Scientist: Which surface of the target does the binder cover? The target is a Type VII secretion protein from Streptococcus, and the binder is a 65-residue minibinder.

Target: MKIITVGIKWREQIYDLKLPTQVSFKRVKELICESFSMMNQELPSHFDLQVTNKSIVFYDDDQIADFPLGNGDQLEIVGRKK

Starting binder: MELVLEEEEEEVNRTTPSGDIVLRSARRRRAIIDGYLVQTLTLYYEQRGKPPFPVEIKFRLRRVQ

Backbone model:
């Protein structure tokens, strides 16, 4: 199982997230939500993730392993919009 | 330099909403690393029919003087 470490930006903090790549993008969002809950950190009830250092756009059913997302890449949590 | 201030592990045993993945346990560690108070949370997940896997989140809480 391949594991990558990415940066997650939320507000003024950067979190280092280590996760397996054989998961869907939807799964990644669930893992983030669970992790922040366990840290007693508030997230919007709905949020998105945007890759900020590469031109990668994920849909929920996309598998992370199928995209060129790797160690040291950066994502940002974007609050509820719509 | 690392100075561990706190480390706790607890059983959780909660199934995630979207699948048959179970969060078995969580480990939280607080330490001073390179002049920062750092928290590391490790979540241990199990999936049916697949190897178990950890998810780790680490972030700096504040600089320590």
């Amino acid at each position: 199982m391949k594991i990558i470490t990415v940066g997650i930006k939320w507000r003024e903090q950067i979190y280092d997230l280590k996760l397996p790549t054989q998961v869907s993008f939807k799964r990644v969002k669930e893992l983030i939500c669970e992790s922040f809950s366990m840290m007693n950190q508030e997230l919007p009830s709905h949020f998105d993730l945007q890759v900020t250092n590469k031109s990668i756009v994920f849909y929920d059913d996309d598998q992370i392993a199928d995209f060129p997302l790797g160690n040291g890449d950066q994502l940002e949590i974007v609050g509820r919009k719509k | 330099m690392e100075l561990v201030l706190e480390e706790e592990e607890e059983e959780v045993n909660r199934t995630t909403p979207s699948g048959d993945i179970v969060l078995r346990s969580a480990r939280r560690r607080r330490a001073i690393i390179d002049g920062y108070l750092v928290q590391t949370l490790t979540l241990y997940y199990e999936q049916r029919g697949k190897p178990p896997f950890p998810v780790e989140i680490k972030f700096r809480l504040r600089r320590v003087q």

Colleague: It covers an exposed strand and a neighboring helix. The binder's fifth strand pairs with the target's backbone at Asp16 and Lys18, while its sheet lies against the target's helical Leu31, Ser35, Met38 and Met39. Polar binder residues reach the target's Arg27, Glu30 and Glu34. All structures here are predictions, and the verdicts on binding are computed from them rather than measured.

Scientist: Each trial mutates the incumbent, the best binder so far. What does E56R+I57P do? In the fifth strand, Glu56 pairs with the backbone of target Lys18, and Ile57 rests against target Tyr15, Ser35, Phe36 and Met39.

Colleague: Predicted binding is greatly reduced, with no reliable placement of the binder. Proline probably distorts the pairing strand, and arginine may repel target Lys18, but their effects cannot be separated.

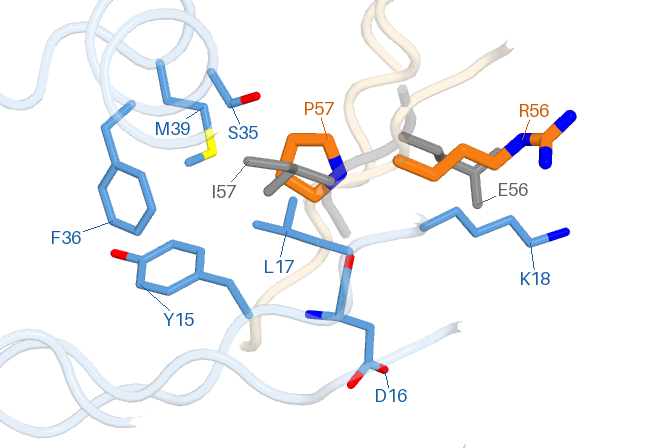
I57P and E56R near target Tyr15, Lys18, Ser35 and Met39, with old side chains gray, new ones orange and target residues blue, as in all close-ups. Only one of the repeated predictions is pictured each time, with dashes for its possible hydrogen bonds; the text goes by what most predictions agree on, which may be fewer bonds.

Scientist: What about F59R? Further along that strand, Phe59 touches target Tyr15 and Met39.

Colleague: It is predicted to be helpful and gives us a new incumbent. Arg59 keeps the Tyr15 contact and hydrogen-bonds to target Gln41, while binder Arg28 gains a bond to the backbone of target Met38. A long stem with a polar tip seems to suit this partly polar spot.

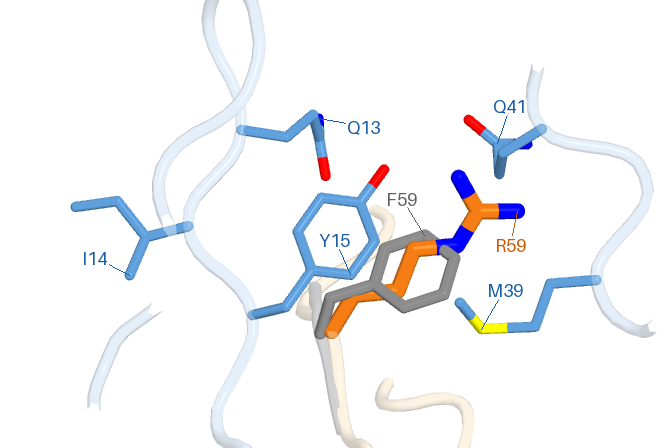
F59R beside target Tyr15, Met39 and Gln41.

Scientist: And Y45E+E56L+R59E? Tyr45, in the fourth strand, covers target Leu31; Glu56 and Arg59 make the contacts just described.

Colleague: The calculation strongly disfavors it and finds no dependable arrangement. Putting a charge against target Leu31 is plausibly costly, though either other mutation could contribute.

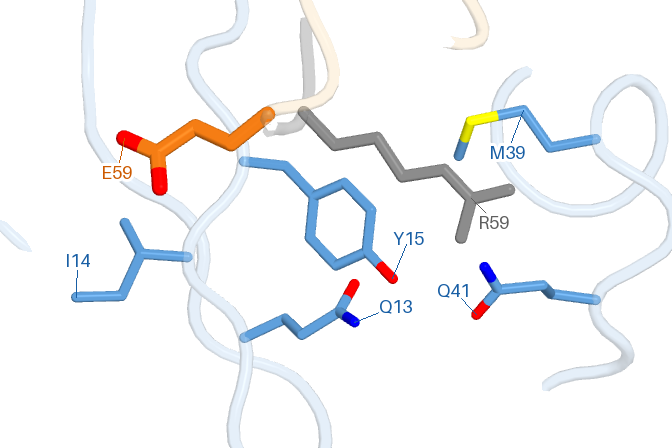
R59E near target Tyr15, Met39 and Gln41.

Scientist: How does R28K+L43W fare? Third-strand Arg28 bonds to the backbone of target Met38, and fourth-strand Leu43 touches target Ser35.

Colleague: Predicted binding falls sharply. Lys28 makes no lasting contact, and although Trp43 reaches target Ser35 and Met38, binder Leu41 leaves Ser35. The lost bond, crowding by tryptophan, or both may be responsible.

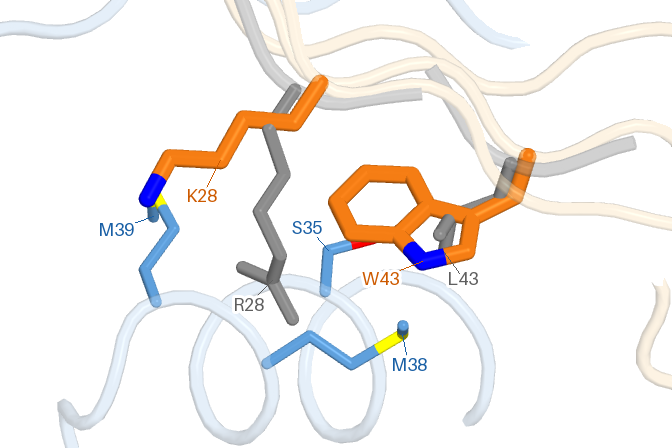
L43W and R28K near target Ser35, Met38 and Met39.

Scientist: Take P51N+E56F+R59Y. Pro51 sits in a loop without steady contact, Glu56 pairs with target Lys18, and Arg59 meets target Tyr15 and Gln41.

Colleague: This is predicted to be very harmful. Asn51 stays uninvolved, Phe56 keeps the backbone bond and leans on Lys18, and Tyr59 trades Gln41 for target Met39. Binder Ile57 also exchanges target Phe36 for Leu17. Aromatic packing may be poor compensation for the polar groups removed.

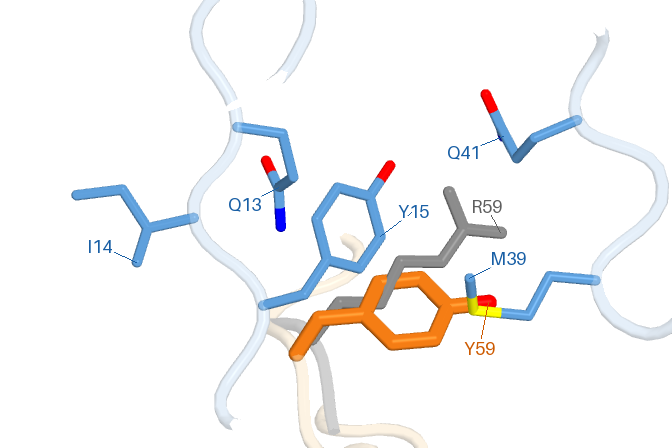
R59Y beside target Tyr15, Met39 and Gln41.

Scientist: What happens with F53W? Phe53, in the fifth strand, lies on target Pro20.

Colleague: The calculation disfavors it. Trp53 touches both Pro20 and the target's Met1, and binder Tyr45 gains target Arg27, so the contacts alone don't explain the loss.

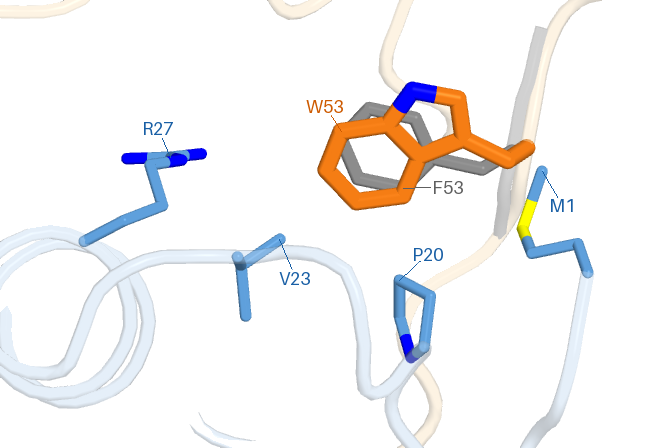
F53W near target Met1, Pro20, Val23 and Arg27.

Scientist: And I21Q+L23H+L43N? Loop residue Ile21 rests on target Arg27, third-strand Leu23 grazes target Met38, and Leu43 meets target Ser35.

Colleague: Predicted binding is much reduced, and the binder's position becomes uncertain. All three swap hydrocarbon for polar groups, which probably weakens the face presented to the helix.

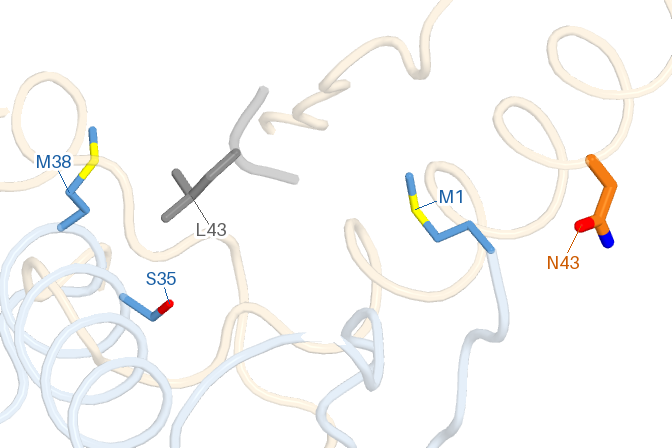
L43N near target Ser35 and Met38, with the variant superimposed on the earlier design's pose.

Scientist: What if F53S replaces the ring lying on target Pro20?

Colleague: It is predicted to be harmful. Ser53 only brushes target Met1 and Pro20, and binder Leu43 loses target Ser35, although binder Thr16 gains target Glu30 and Glu34. With tryptophan also disfavored, phenylalanine's size and shape seem to fit best of the three.

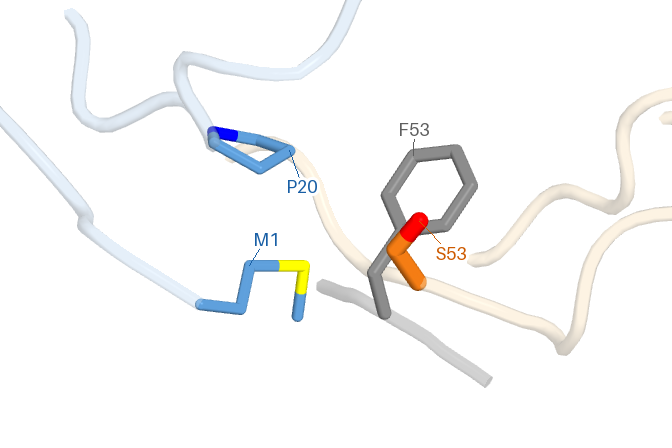
F53S beside target Met1 and Pro20.

Scientist: Consider L43V+K58Y. Leu43 touches target Ser35, and fifth-strand Lys58 pairs with the backbone of target Asp16.

Colleague: Predicted binding is improved, so both are carried forward. Val43 still meets Ser35. Tyr58 retains the pairing, lies across target Asp16 and Lys18, and hydrogen-bonds to the latter. Binder Thr16 and Ser18 add bonds to target Glu30. Valine's preference for strands or tyrosine's added reach could explain the gain.

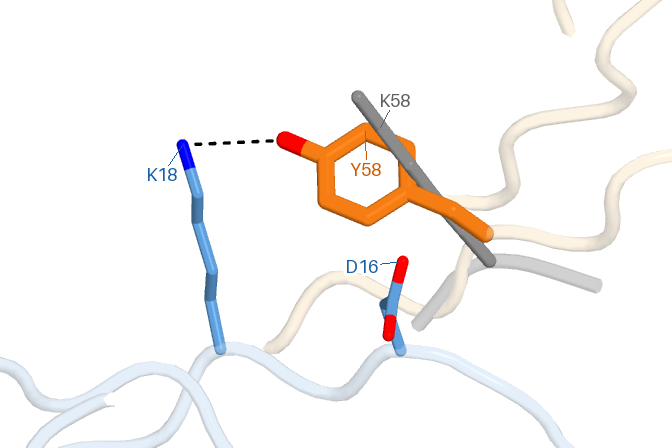
K58Y beside target Asp16 and Lys18.

Scientist: What of S18A+V55A? The binder's loop residue Ser18 hydrogen-bonds to target Arg27 and Glu30, and fifth-strand Val55 sits on target Leu31.

Colleague: The pair is heavily disfavored by the calculation, with no convincing complex. Losing a hydroxyl and shrinking a hydrophobic contact could each hurt.

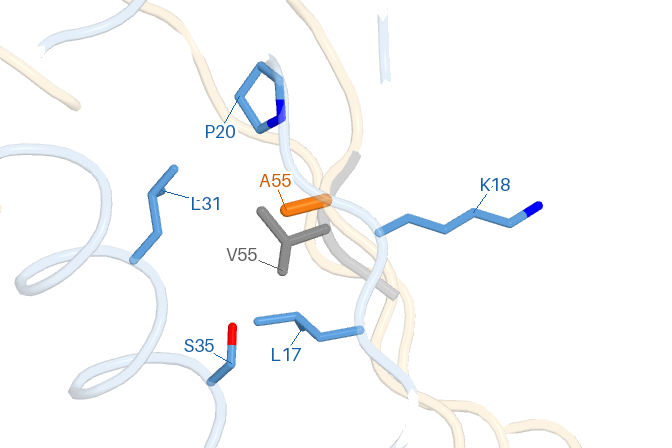
V55A near target Leu17, Pro20, Leu31 and Ser35.

Scientist: And L3E+Y58K? First-strand Leu3 has no steady contact, while Tyr58 engages target Asp16 and Lys18.

Colleague: The calculation favors it, and it becomes the incumbent. Glu3 stays off the interface, and Lys58 keeps only the backbone bond. Elsewhere, binder Asp20 gains target Arg27 and binder Leu23 gains target Glu34. The cause is unclear, but tyrosine's extra contacts appear dispensable.

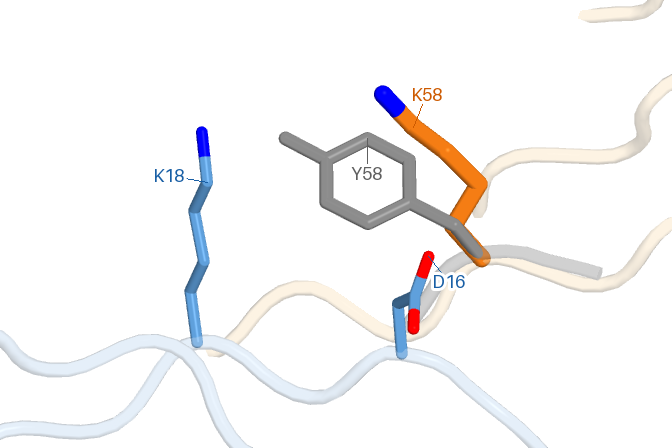
Y58K beside target Asp16 and Lys18.

Scientist: What does V43L do alone? Val43 now touches target Ser35 and Met38.

Colleague: Predicted binding is reduced. Leu43 meets target Glu34 and Ser35 instead, while binder Thr16 and Asp20 lose contacts with target Glu30, Glu34 and Arg27. This isolates a preference for valine here, perhaps because a compact side chain lets the nearby loop settle against the helix.

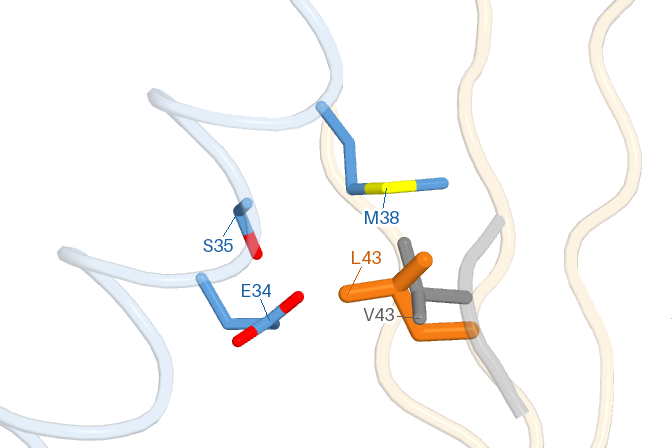
V43L against target Glu34, Ser35 and Met38.

Scientist: How about S18D+A26V+L41K? Ser18 bonds to target Arg27 and Glu30, third-strand Ala26 skims target Met38, and fourth-strand Leu41 covers target Met38 and Met39.

Colleague: It is predicted to be severely harmful, leaving no trustworthy pose. Aspartate may repel target Glu30, and lysine brings charge to a greasy methionine patch. Valine's share is unknown.

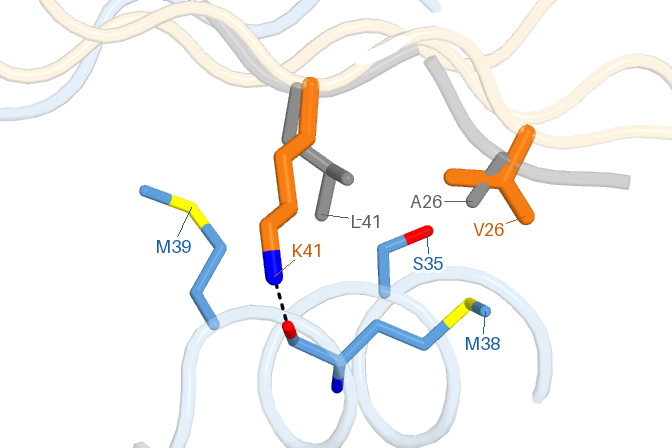
L41K and A26V near target Ser35, Met38 and Met39.

Scientist: And I21E+V43I? Ile21 lies on target Arg27 and Leu31, and Val43 on target Ser35 and Met38.

Colleague: Predicted binding drops steeply. Glu21 forms a salt bridge with Arg27, and Ile43 keeps valine's partners. However, binder Arg14 loses its salt bridge to target Glu34, and binder Thr16 lets go of Glu30 and Glu34. The new charge pair may come at the expense of the loop's wider fit, though isoleucine's bulk could matter too.

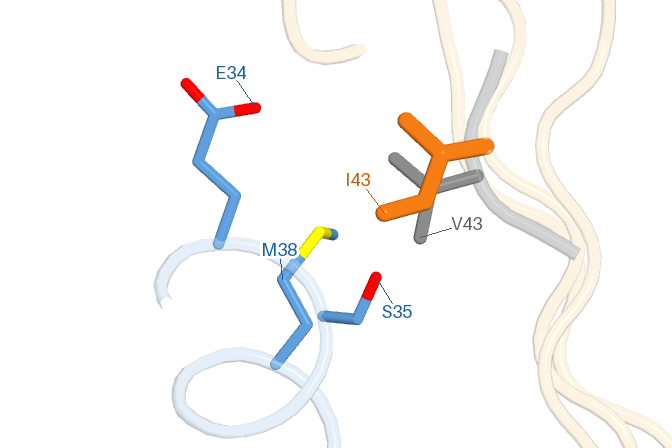
V43I against target Glu34, Ser35 and Met38.

Scientist: What comes of E11P+Q39E+Q47M? First-strand Glu11 has no steady contact, fourth-strand Gln39 just reaches target Met39, and loop residue Gln47 grazes target Arg27.

Colleague: The set is predicted to be helpful, and all three are kept. Pro11 makes no lasting contact, Glu39 rests on target Met39, and Met47 lies against target Val23 and Arg27. Binder Lys50 also gains target Met1. Methionine plausibly extends the hydrophobic contact, but no variant tests it alone.

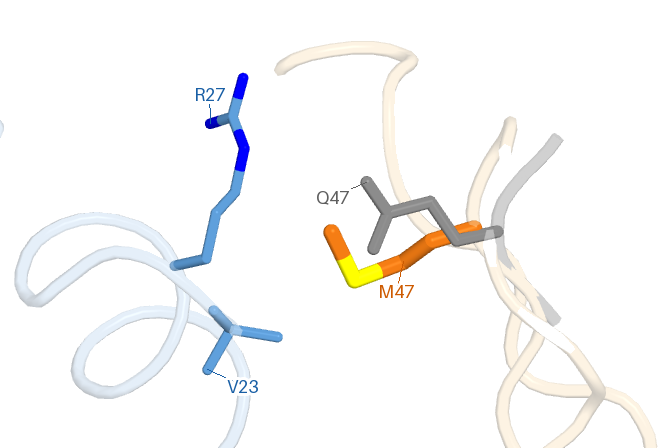
Q47M beside target Val23 and Arg27.

Scientist: And M1S+Y36W+E39R? The binder's terminal Met1 and fourth-strand Tyr36 have no steady contact, while Glu39 touches target Met39.

Colleague: Predicted binding is improved, making this the incumbent. None of the new residues steadily touches the target. Binder Thr16 adds packing on target Glu30, and binder Arg60 loses a backbone bond to target Gln13. These contacts offer no clear explanation.

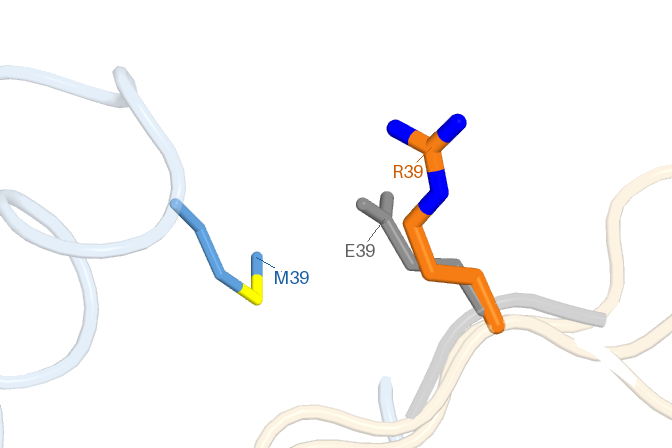
E39R near target Met39.

Scientist: What about K50R+E56W+I57A? Loop residue Lys50 touches target Met1 and bonds to the backbone of target Gln22. Glu56 now adds a salt bridge to its pairing with target Lys18, and Ile57 meets target Tyr15, Ser35, Phe36 and Met39.

Colleague: The calculation strongly disfavors it and cannot place the binder reliably. Alanine probably leaves a hollow between the target's strand and helix, and tryptophan cannot make the salt bridge. Arginine's effect is unresolved.

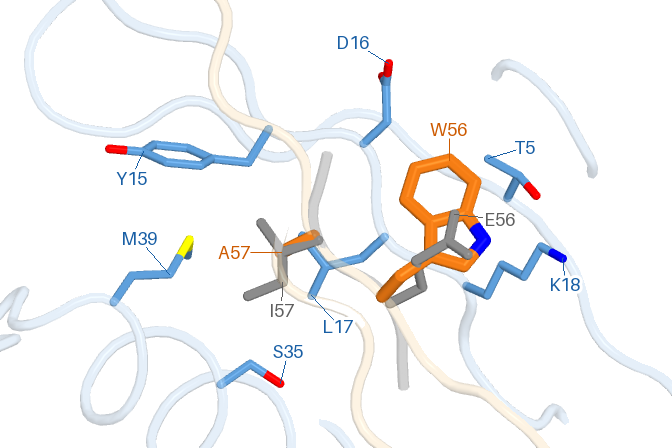
I57A and E56W near target Tyr15, Lys18, Ser35 and Met39.

Scientist: And I21V+V55E? Ile21 covers target Arg27, Glu30 and Leu31, and Val55 also touches Leu31.

Colleague: Predicted binding is far lower, and no well-defined complex emerges. Burying glutamate against Leu31 is a likely cause, though the shorter Val21 may also cover less of the helix.

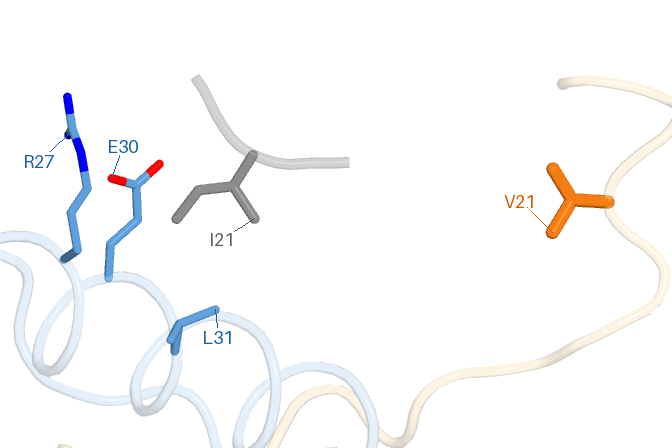
I21V near target Arg27, Glu30 and Leu31, with the variant superimposed on the earlier design's pose.

Scientist: Which design is best overall?

Colleague: The incumbent left by M1S+Y36W+E39R. Its modelled interface is confident, and its predicted binding is greatly improved over the start. It carries M1S+L3E+E11P+Y36W+Q39R+L43V+Q47M+F59R.

Final binder: SEEVLEEEEEPVNRTTPSGDIVLRSARRRRAIIDGWLVRTLTVYYEMRGKPPFPVEIKRRLRRVQ

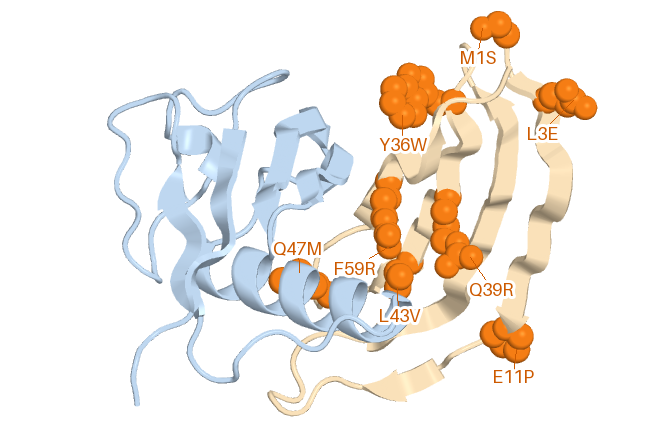
The final complex, with the target pale blue, the binder pale orange, and side chains that differ from the start as orange spheres.

Scientist: So what does this target want from a binder?

Colleague: The predictions favor an intact edge strand, with binder Glu56 and Lys58 pairing with target Lys18 and Asp16. Beside it they favor hydrophobic side chains: Ile57 between strand and helix, Ile21, Tyr45 and Val55 around target Leu31, and Leu41 over target Met38 and Met39. Single mutations give the clearest evidence, supporting compact valine at binder position 43, phenylalanine at 53 and arginine at 59.

At the rim, the best model sets binder Arg14, Thr16 and Ser18 against target Glu34 and Glu30, and Asp20 and Met47 against target Arg27. The predictions disfavor proline in the pairing strand, charges on the hydrophobic face, shrinking its central side chains and enlarging positions 43 or 53, though most of these warnings come from combined mutations. An added contact does not by itself mean better predicted binding.